Reshaping a nanobody against a sensory transduction regulator

An aspartate, the last of three in a row, projects from a helix of the target, a sensory transduction regulator from Schleiferiaceae. The same helix carries an exposed leucine and isoleucine, making this site a mixture of charged and nonpolar surface.

Target sequence: MKNLNVIVLIFWVHLSFSARLNAQDPKLESQFKQIGIDYSYDQNGNRYKFIFDVGDGRTQLVLMNANTYDVAGTKIREIYSVAANTQNRTDYSQRTLFNLLEKNFNYKIGGWQMHGGEPPYQLQFAIRIPAYVDDDYLLELLIQAAREADQIEKELTGEDEF

Starting nanobody: QVQLQESGGGLVQPGGSLRLSCAASGTTSSLYLMGWYRQAPGKERELVASIYRSGRANYAESVEGRFTISRDNVKNTLYLQMNSLKPEDTAMYYCRDEVSNSWGQGTQVTVSS

This is the structural model for those sequences.
Amino acid sequence: MKNLNVIVLIFWVHLSFSARLNAQDPKLESQFKQIGIDYSYDQNGNRYKFIFDVGDGRTQLVLMNANTYDVAGTKIREIYSVAANTQNRTDYSQRTLFNLLEKNFNYKIGGWQMHGGEPPYQLQFAIRIPAYVDDDYLLELLIQAAREADQIEKELTGEDEF
Amino acid sequence: QVQLQESGGGLVQPGGSLRLSCAASGTTSSLYLMGWYRQAPGKERELVASIYRSGRANYAESVEGRFTISRDNVKNTLYLQMNSLKPEDTAMYYCRDEVSNSWGQGTQVTVSS
């Protein structure tokens, strides 16, 4: 009888831990519904997707990770949008990269980053915030990510790939 | 793409009132944040008021308490009620969709004694 109880407890704890790793966030989804923004959830990436109509027949994808990081006792969440990608880091001119770094100085929040692990290397506008913020503030950040990424994508490629 | 058309401008005496309208048509699925801007002769275009789809609004200090922004999400129409108008409110007024960065052609408001 004691061995059966131990097995059941271990199994239950294992299931609870697994469900927390890749699970939709009901508090965020309630917030999205209150804002009235259309979204979808990508379980494989554990992230939310938002598609914005940014004018001239173009759309822009914004991503918001469902998971968080702990920084000094504050849970942090990332929002990002991809403006470009390349197989080689050197495909972008120094002038282009320096321009993005100079733009970063002027943003009140967020900035440009390059995903540097392996190809394709992505230029992303990224914003890192406390895990839960006010509805209007969240919406403004999502819009900012969409507009910034669309502008740079248009300047670099002339195509709506993201 | 979204098309924006302002109306309701005109000539009014100081202390008077006007109500501006902005009709949105075309692609209206992303009208999450809209605004009224104004541009006086020789000056840069400035934000007057903005409103979220939820109806929450923000105002420039110069107009707070006198102007009221509102929207009808069924008709996709944005409004600006302007009360206690002053000569310094004289400007071309523009409607903007913040997501698509689309502008209307503007409507003139002139406040003169």

All structures and binding effects described here came from computer prediction, not from experiments. Residues are numbered sequentially along each chain, without antibody numbering, and every mutation belongs to the nanobody.

At the start, the nanobody's CDR1 loop lay against target Ile37, Phe52, Asp53 and Leu139. CDR2 met the acidic stretch from Asp134 to Glu140, while CDR3 reached Val54, Ile143 and Arg147. Each variant was built on the best design so far and compared with it.

The first variant combined Ser54Asn in CDR2 with Ser100Leu in CDR3. Ser54 had grazed target Asp136, and Ser100 had rested on target Val54. Predicted binding was much weaker, and no reliable pose emerged. Both mutations enlarged a small side chain, so crowding was one possible cause.

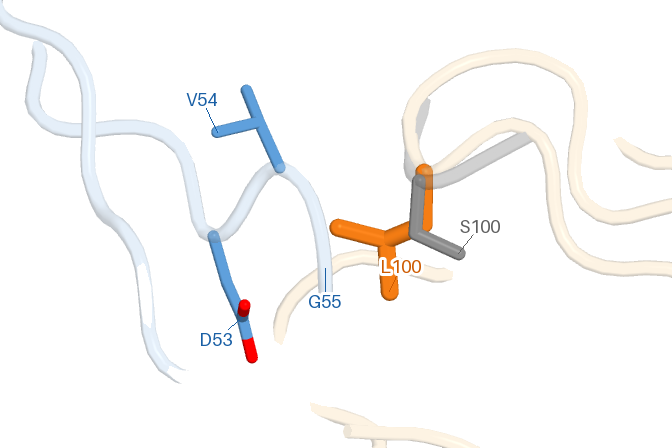
Ser100Leu is overlaid on the earlier pose near target Asp53, Val54 and Gly55, with the old side chain gray, the new one orange and target residues blue. These views use one predicted model apiece and draw its polar contacts as dashes; the discussion ignores those that don't recur across predictions.

Next came Arg56His and Val99Phe. Arg56 in CDR2 had formed salt bridges with target Asp134 and Asp136, while Val99 in CDR3 had packed against target Phe52 and Ile143. This variant was predicted to bind worse. In a shifted pose, His56 lay against target Gln34, and Phe99 kept the valine's partners while adding a backbone hydrogen bond to Arg147. Nanobody Leu33 and Tyr52 both lost contact with target Glu140, which may have contributed.

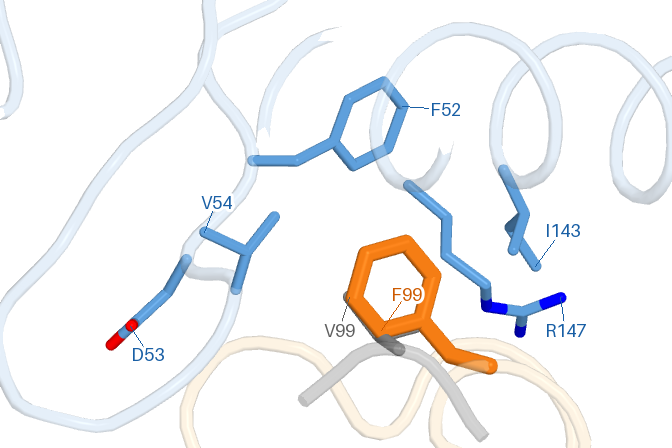
Val99Phe is shown with target Phe52, Ile143 and Arg147.

Tyr52His was then paired with Ser100Phe. Tyr52 in CDR2 had lain across target Asp136, Leu139 and Glu140, hydrogen bonding to the glutamate, and Ser100 had touched target Val54. The pair scored far below the starting design and could not be placed with confidence. A smaller, more polar ring at 52 may have covered the helix poorly, or the bulk at 100 may not have fitted.

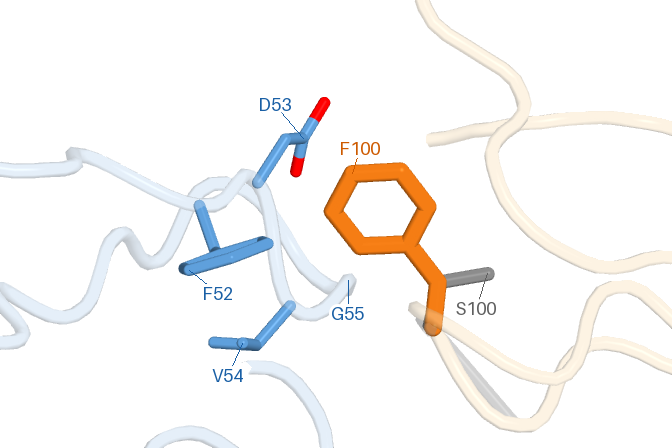
Ser100Phe is overlaid on the earlier pose beside target Phe52, Asp53 and Val54.

Val99Phe returned alongside Asn101Tyr, replacing the CDR3 valine that met target Phe52 and Ile143 and an asparagine that brushed target Arg147. Predicted binding was weaker, and the pose was uncertain. Both variants containing Phe99 had now lost ground, although neither tested it alone.

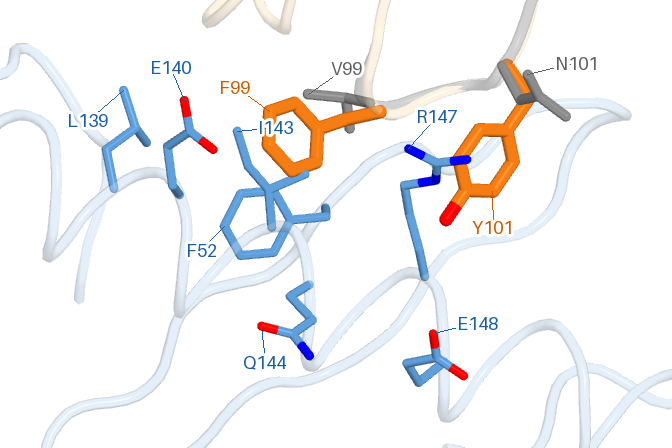
Val99Phe and Asn101Tyr are overlaid on the earlier pose near target Phe52, Ile143 and Arg147.

Thr27Lys and Val99Lys introduced positive charges. Thr27 in CDR1 had packed on target Asp53, and Val99 on target Phe52 and Ile143. The variant was predicted to bind far worse, with no dependable pose. Lysine at 99 plausibly suffered from bringing a charge against nonpolar residues and near target Arg147.

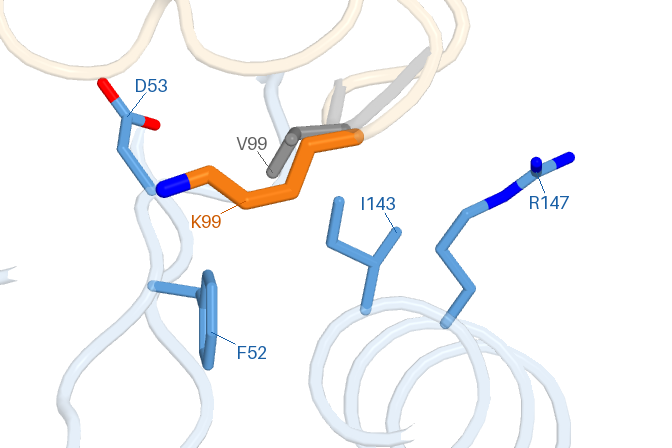
Val99Lys is overlaid on the earlier pose among target Phe52, Ile143 and Arg147.

Tyr52Trp and Asn101Thr altered the ring lying over target Asp136, Leu139 and Glu140 and the residue at the edge of target Arg147. Predicted binding weakened sharply, and no trustworthy arrangement was found. Tryptophan's broader ring may have been difficult to fit against the helix, though the threonine could also have mattered.

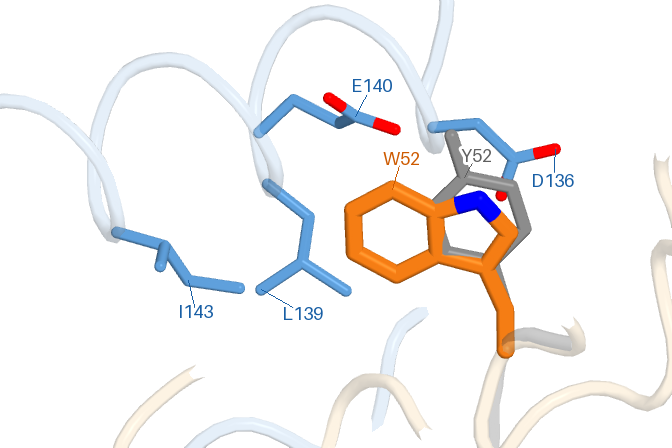
Tyr52Trp is overlaid on the earlier pose against target Asp136, Leu139 and Glu140.

Val99Pro and Ser100Ala changed the neighboring CDR3 residues that contacted target Phe52, Ile143 and Val54. The variant scored about level with the starting design and was not kept. The pose moved, with Pro99 packing on target Leu139 and Ile143 and making a backbone hydrogen bond to Arg147, which Ala100 just reached. New contacts with target Ile35 seemed to offset lost hydrogen bonds to Asp53 and Glu140. Compact, nonpolar residues appeared tolerable here.

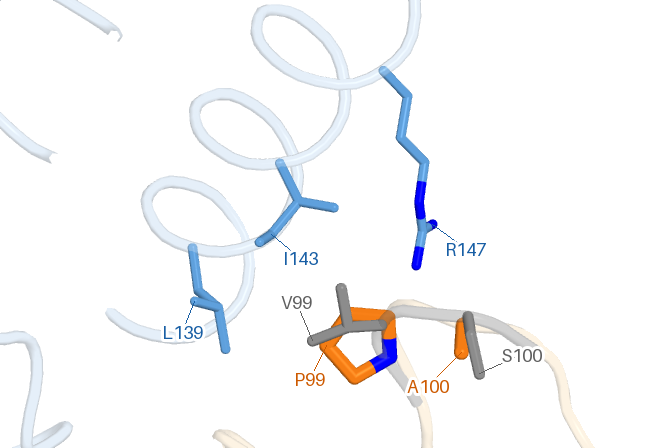
Val99Pro and Ser100Ala are shown near target Leu139, Ile143 and Arg147, with the old binder overlaid on the new pose.

Tyr32Gln was tried with Glu98Tyr. Tyr32 in CDR1 had nestled against target Ile37, Phe52 and Leu139, and Glu98 in CDR3 had made a backbone hydrogen bond to target Arg147. The variant was predicted to bind much worse and had no convincing pose. Flexible, polar glutamine was probably a poor substitute for a ring on that hydrophobic patch, and a negative charge near the arginine had also gone.

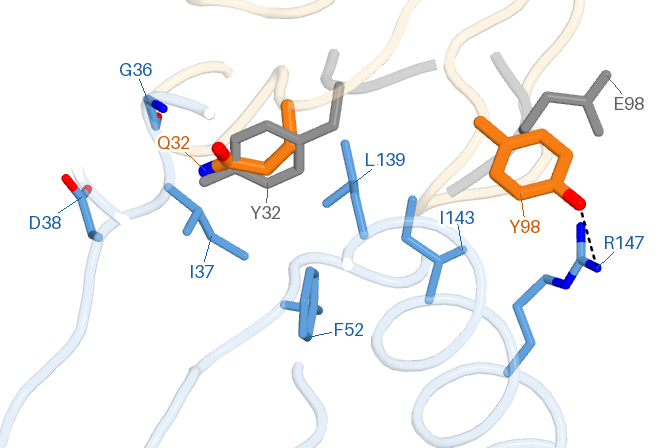
Tyr32Gln and Glu98Tyr are shown with target Ile37, Phe52, Leu139 and Arg147.

Tyr32Gln was next combined with Arg56Lys, changing the same ring together with the salt-bridge partner of target Asp134 and Asp136. This design scored far below the starting one, again without a reliable pose. Because lysine preserved the charge, suspicion fell on the mutation the two variants shared, Tyr32Gln.

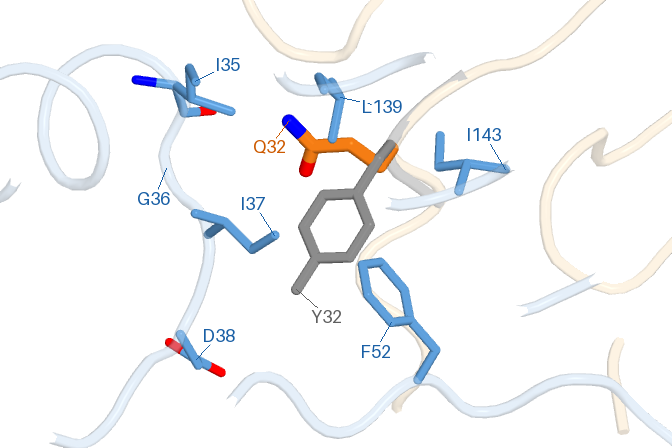
Tyr32Gln is overlaid on the earlier pose beside target Ile37, Phe52 and Leu139.

Arg96Glu and Ser100Pro both lay in CDR3. Arg96 had sat close to the like charge of target Arg147, and Ser100 against target Val54. Predicted binding was far weaker, and the pose was unresolved. Reversing the charge should have eased repulsion, but proline may have distorted the loop, or the arginine may have had a structural role.

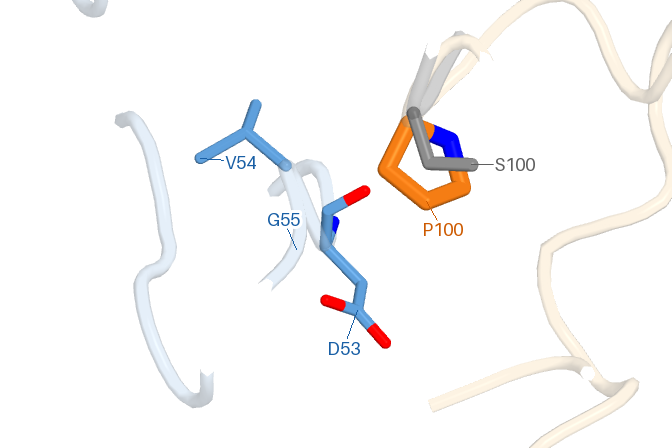
Ser100Pro is shown near target Asp53, Val54 and Gly55.

Thr27Val and Ser30Leu made CDR1 more hydrophobic. Both original residues had packed on target Asp53, and Ser30 had hydrogen bonded to its backbone. The variant was predicted to bind worse. Val27 made no lasting contact, and Leu30 only skimmed target Gly36. Nanobody Thr28 picked up a hydrogen bond to Asp53, apparently too little compensation, since nanobody Arg53 also lost its bond to the Gly36 backbone.

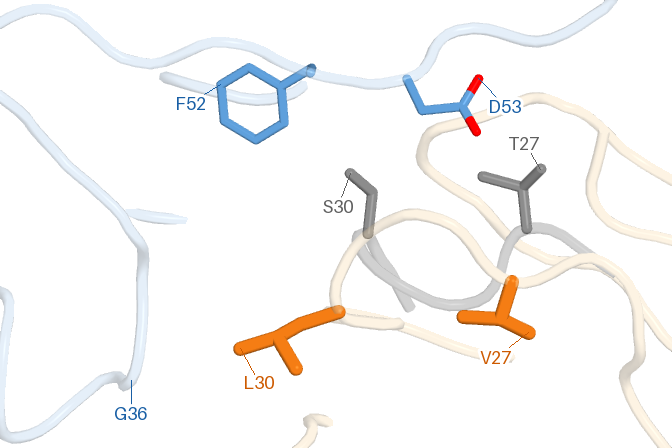
Ser30Leu and Thr27Val are shown with target Gly36, Phe52 and Asp53.

Tyr52Glu and Glu98Asn replaced the ring on target Asp136, Leu139 and Glu140 and the residue bonded through its backbone to target Arg147. The pair scored far below the starting design and gave no credible pose. Glutamate at 52 would have faced acidic residues, making repulsion a likely contributor.

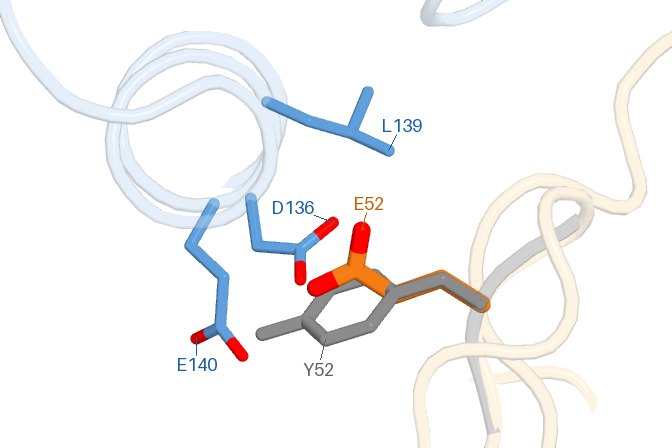
Tyr52Glu is overlaid on the earlier pose facing target Asp136, Leu139 and Glu140.

Thr27Ile and Ser30Phe revisited the CDR1 pair that rested on target Asp53. Predicted binding was weaker. Ile27 found no stable partner, Phe30 made only glancing contact with target Asp38, and nanobody Thr28 again bonded to Asp53. Nanobody Leu33 and Tyr52 stopped packing on target Glu140. This polar edge seemed to offer hydrophobic side chains little in exchange for the serine's hydrogen bond.

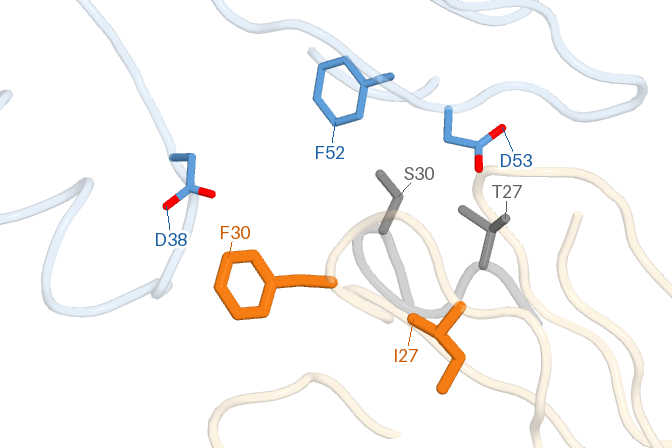
Ser30Phe and Thr27Ile are shown with target Asp38, Phe52 and Asp53.

Tyr52Phe and Arg56Asn came together in CDR2. Tyr52 had covered target Asp136, Leu139 and Glu140 and hydrogen bonded to Glu140, while Arg56 had paired with target Asp134 and Asp136. The variant was predicted to bind far better and became the best design so far. The nanobody shifted, with its Phe52 packing on target Asp136 and Asn56 hydrogen bonding to it. Tyr32 left target Ile37 for Ile35 and also bonded to Asp136, while Ser30 moved from the backbone of target Asp53 to that of Ile35. The gain probably reflected this reorganization around Asp136, but neither mutation could be credited alone.

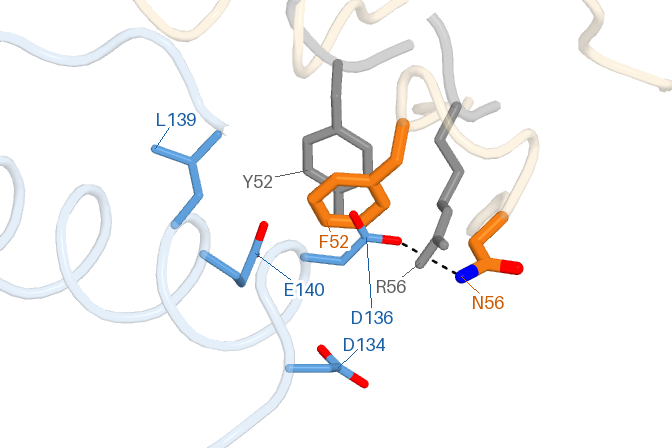
Tyr52Phe and Arg56Asn are shown with target Asp134, Asp136, Leu139 and Glu140.

With both mutations carried forward, Ser54Asp and Asn101Asp were added. In the new pose, Ser54 had hydrogen bonded to target Asp136, and Asn101 had packed on target Asp53. The variant scored far below the best design so far and lacked a dependable pose. Each mutation set an aspartate against a target aspartate, so like-charge repulsion was a reasonable explanation.

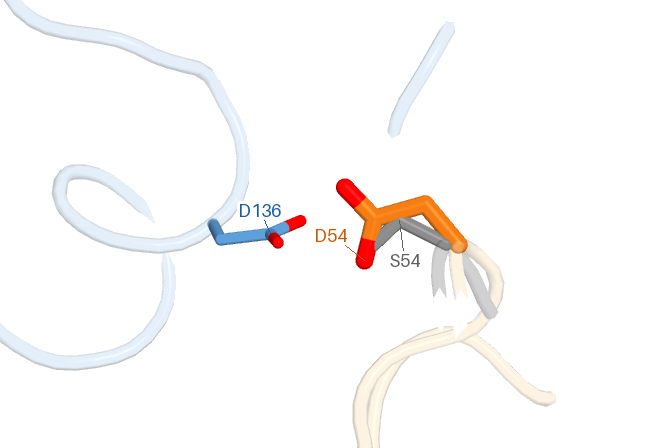
Ser54Asp is overlaid on the earlier pose next to target Asp136.

Leu33Tyr and Ser100Gly followed. Leu33 in CDR1 had packed on target Leu139, whereas Ser100 no longer had a consistent partner. Predicted binding was stronger, and both mutations were carried forward. Tyr33 kept Leu139, extended to target Ile143 and hydrogen bonded to Glu140, while nanobody Val99 gained contact with target Ile37. A ring tipped with a hydroxyl seemed well matched to this mixed surface. Gly100 remained out of steady contact, though it may have helped by loosening the loop.

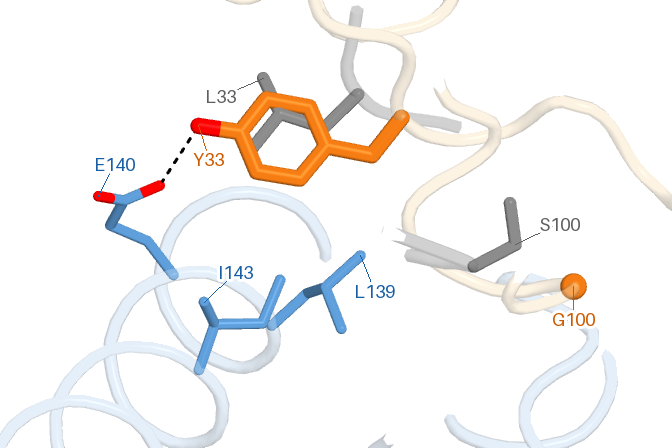
Leu33Tyr and Ser100Gly are shown with target Leu139, Glu140 and Ile143.

On that background came Phe52Ile and Arg96His. Nanobody Phe52 had by now spread over target Asp136, Leu139 and Glu140, and Arg96 had hydrogen bonded to the backbone of target Asp53. The variant was predicted to bind far worse, leaving the pose in doubt. Branched isoleucine may not have reproduced the ring's flat contact, and histidine may have been too short to reach the backbone.

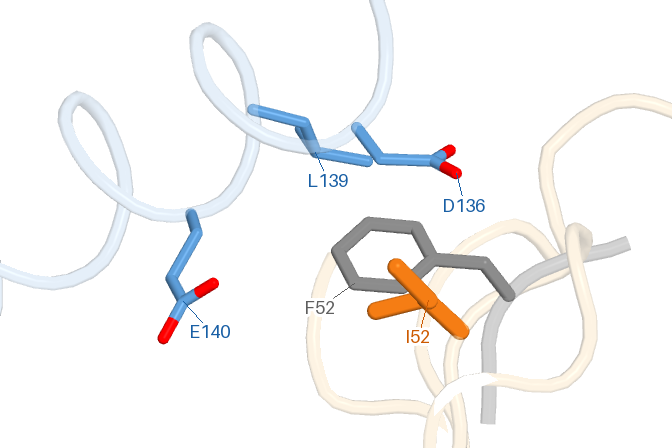
Phe52Ile is shown against target Asp136, Leu139 and Glu140.

Ser30Asp and Tyr32Phe changed CDR1. Ser30 had hydrogen bonded to the backbone of target Ile35. Tyr32 had packed on target Ile35, Asp136 and Leu139, bonding to both the side chain and backbone of Asp136. Predicted binding was much weaker. Asp30 lost steady contact, while Phe32 kept the packing and added target Asp135 but made no hydrogen bonds. The ring alone seemed insufficient, although the lost hydroxyls could not be separated from the added negative charge.

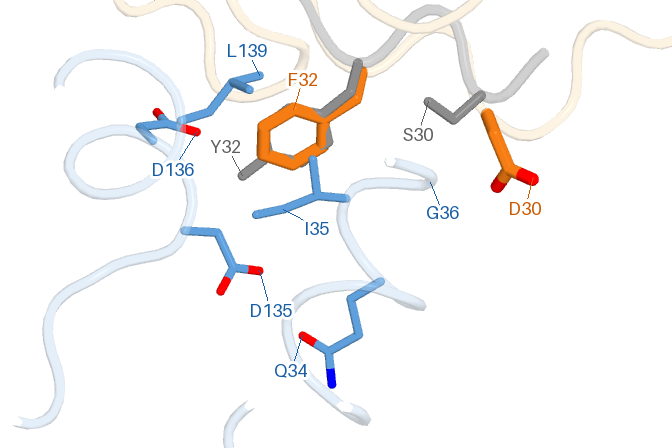
Tyr32Phe and Ser30Asp are shown with target Ile35, Asp135, Asp136 and Leu139.

The best design overall carried Leu33Tyr, Tyr52Phe, Arg56Asn and Ser100Gly. It was predicted to bind far better than the starting nanobody, and its interface was modelled with confidence.

Final nanobody: QVQLQESGGGLVQPGGSLRLSCAASGTTSSLYYMGWYRQAPGKERELVASIFRSGNANYAESVEGRFTISRDNVKNTLYLQMNSLKPEDTAMYYCRDEVGNSWGQGTQVTVSS

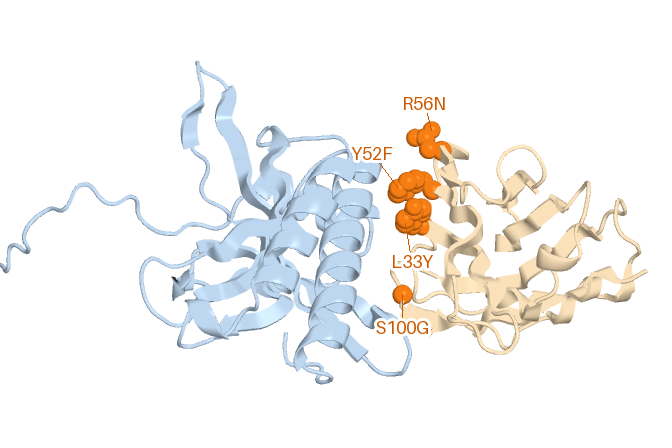
The final complex is shown with the target pale blue, the nanobody pale orange and the side chains that differ from the start as orange spheres.

The predictions favored a binder that surrounded target Asp136 with neutral hydrogen-bond donors, here Tyr32, Ser54 and Asn56. They also favored aromatic rings over target Leu139: tyrosine at 32, tyrosine at 33 reaching Ile143 and Glu140, and phenylalanine at 52. At the margins, nanobody Ser30 and Arg96 bonded to the backbones of target Ile35 and Asp53, compact Val99 covered Ile37, Asn101 rested on Asp53, and framework Glu44 formed a salt bridge with Lys154.

Since mutations always came in pairs, the warnings remained tentative. The predictions disfavored acidic residues facing the target's aspartates and glutamate, hydrophobic replacements at 27 and 30, and bulky or charged residues at 99 and 100. They favored keeping the tyrosine at 32, hydroxyl included, and a six-membered ring at 52.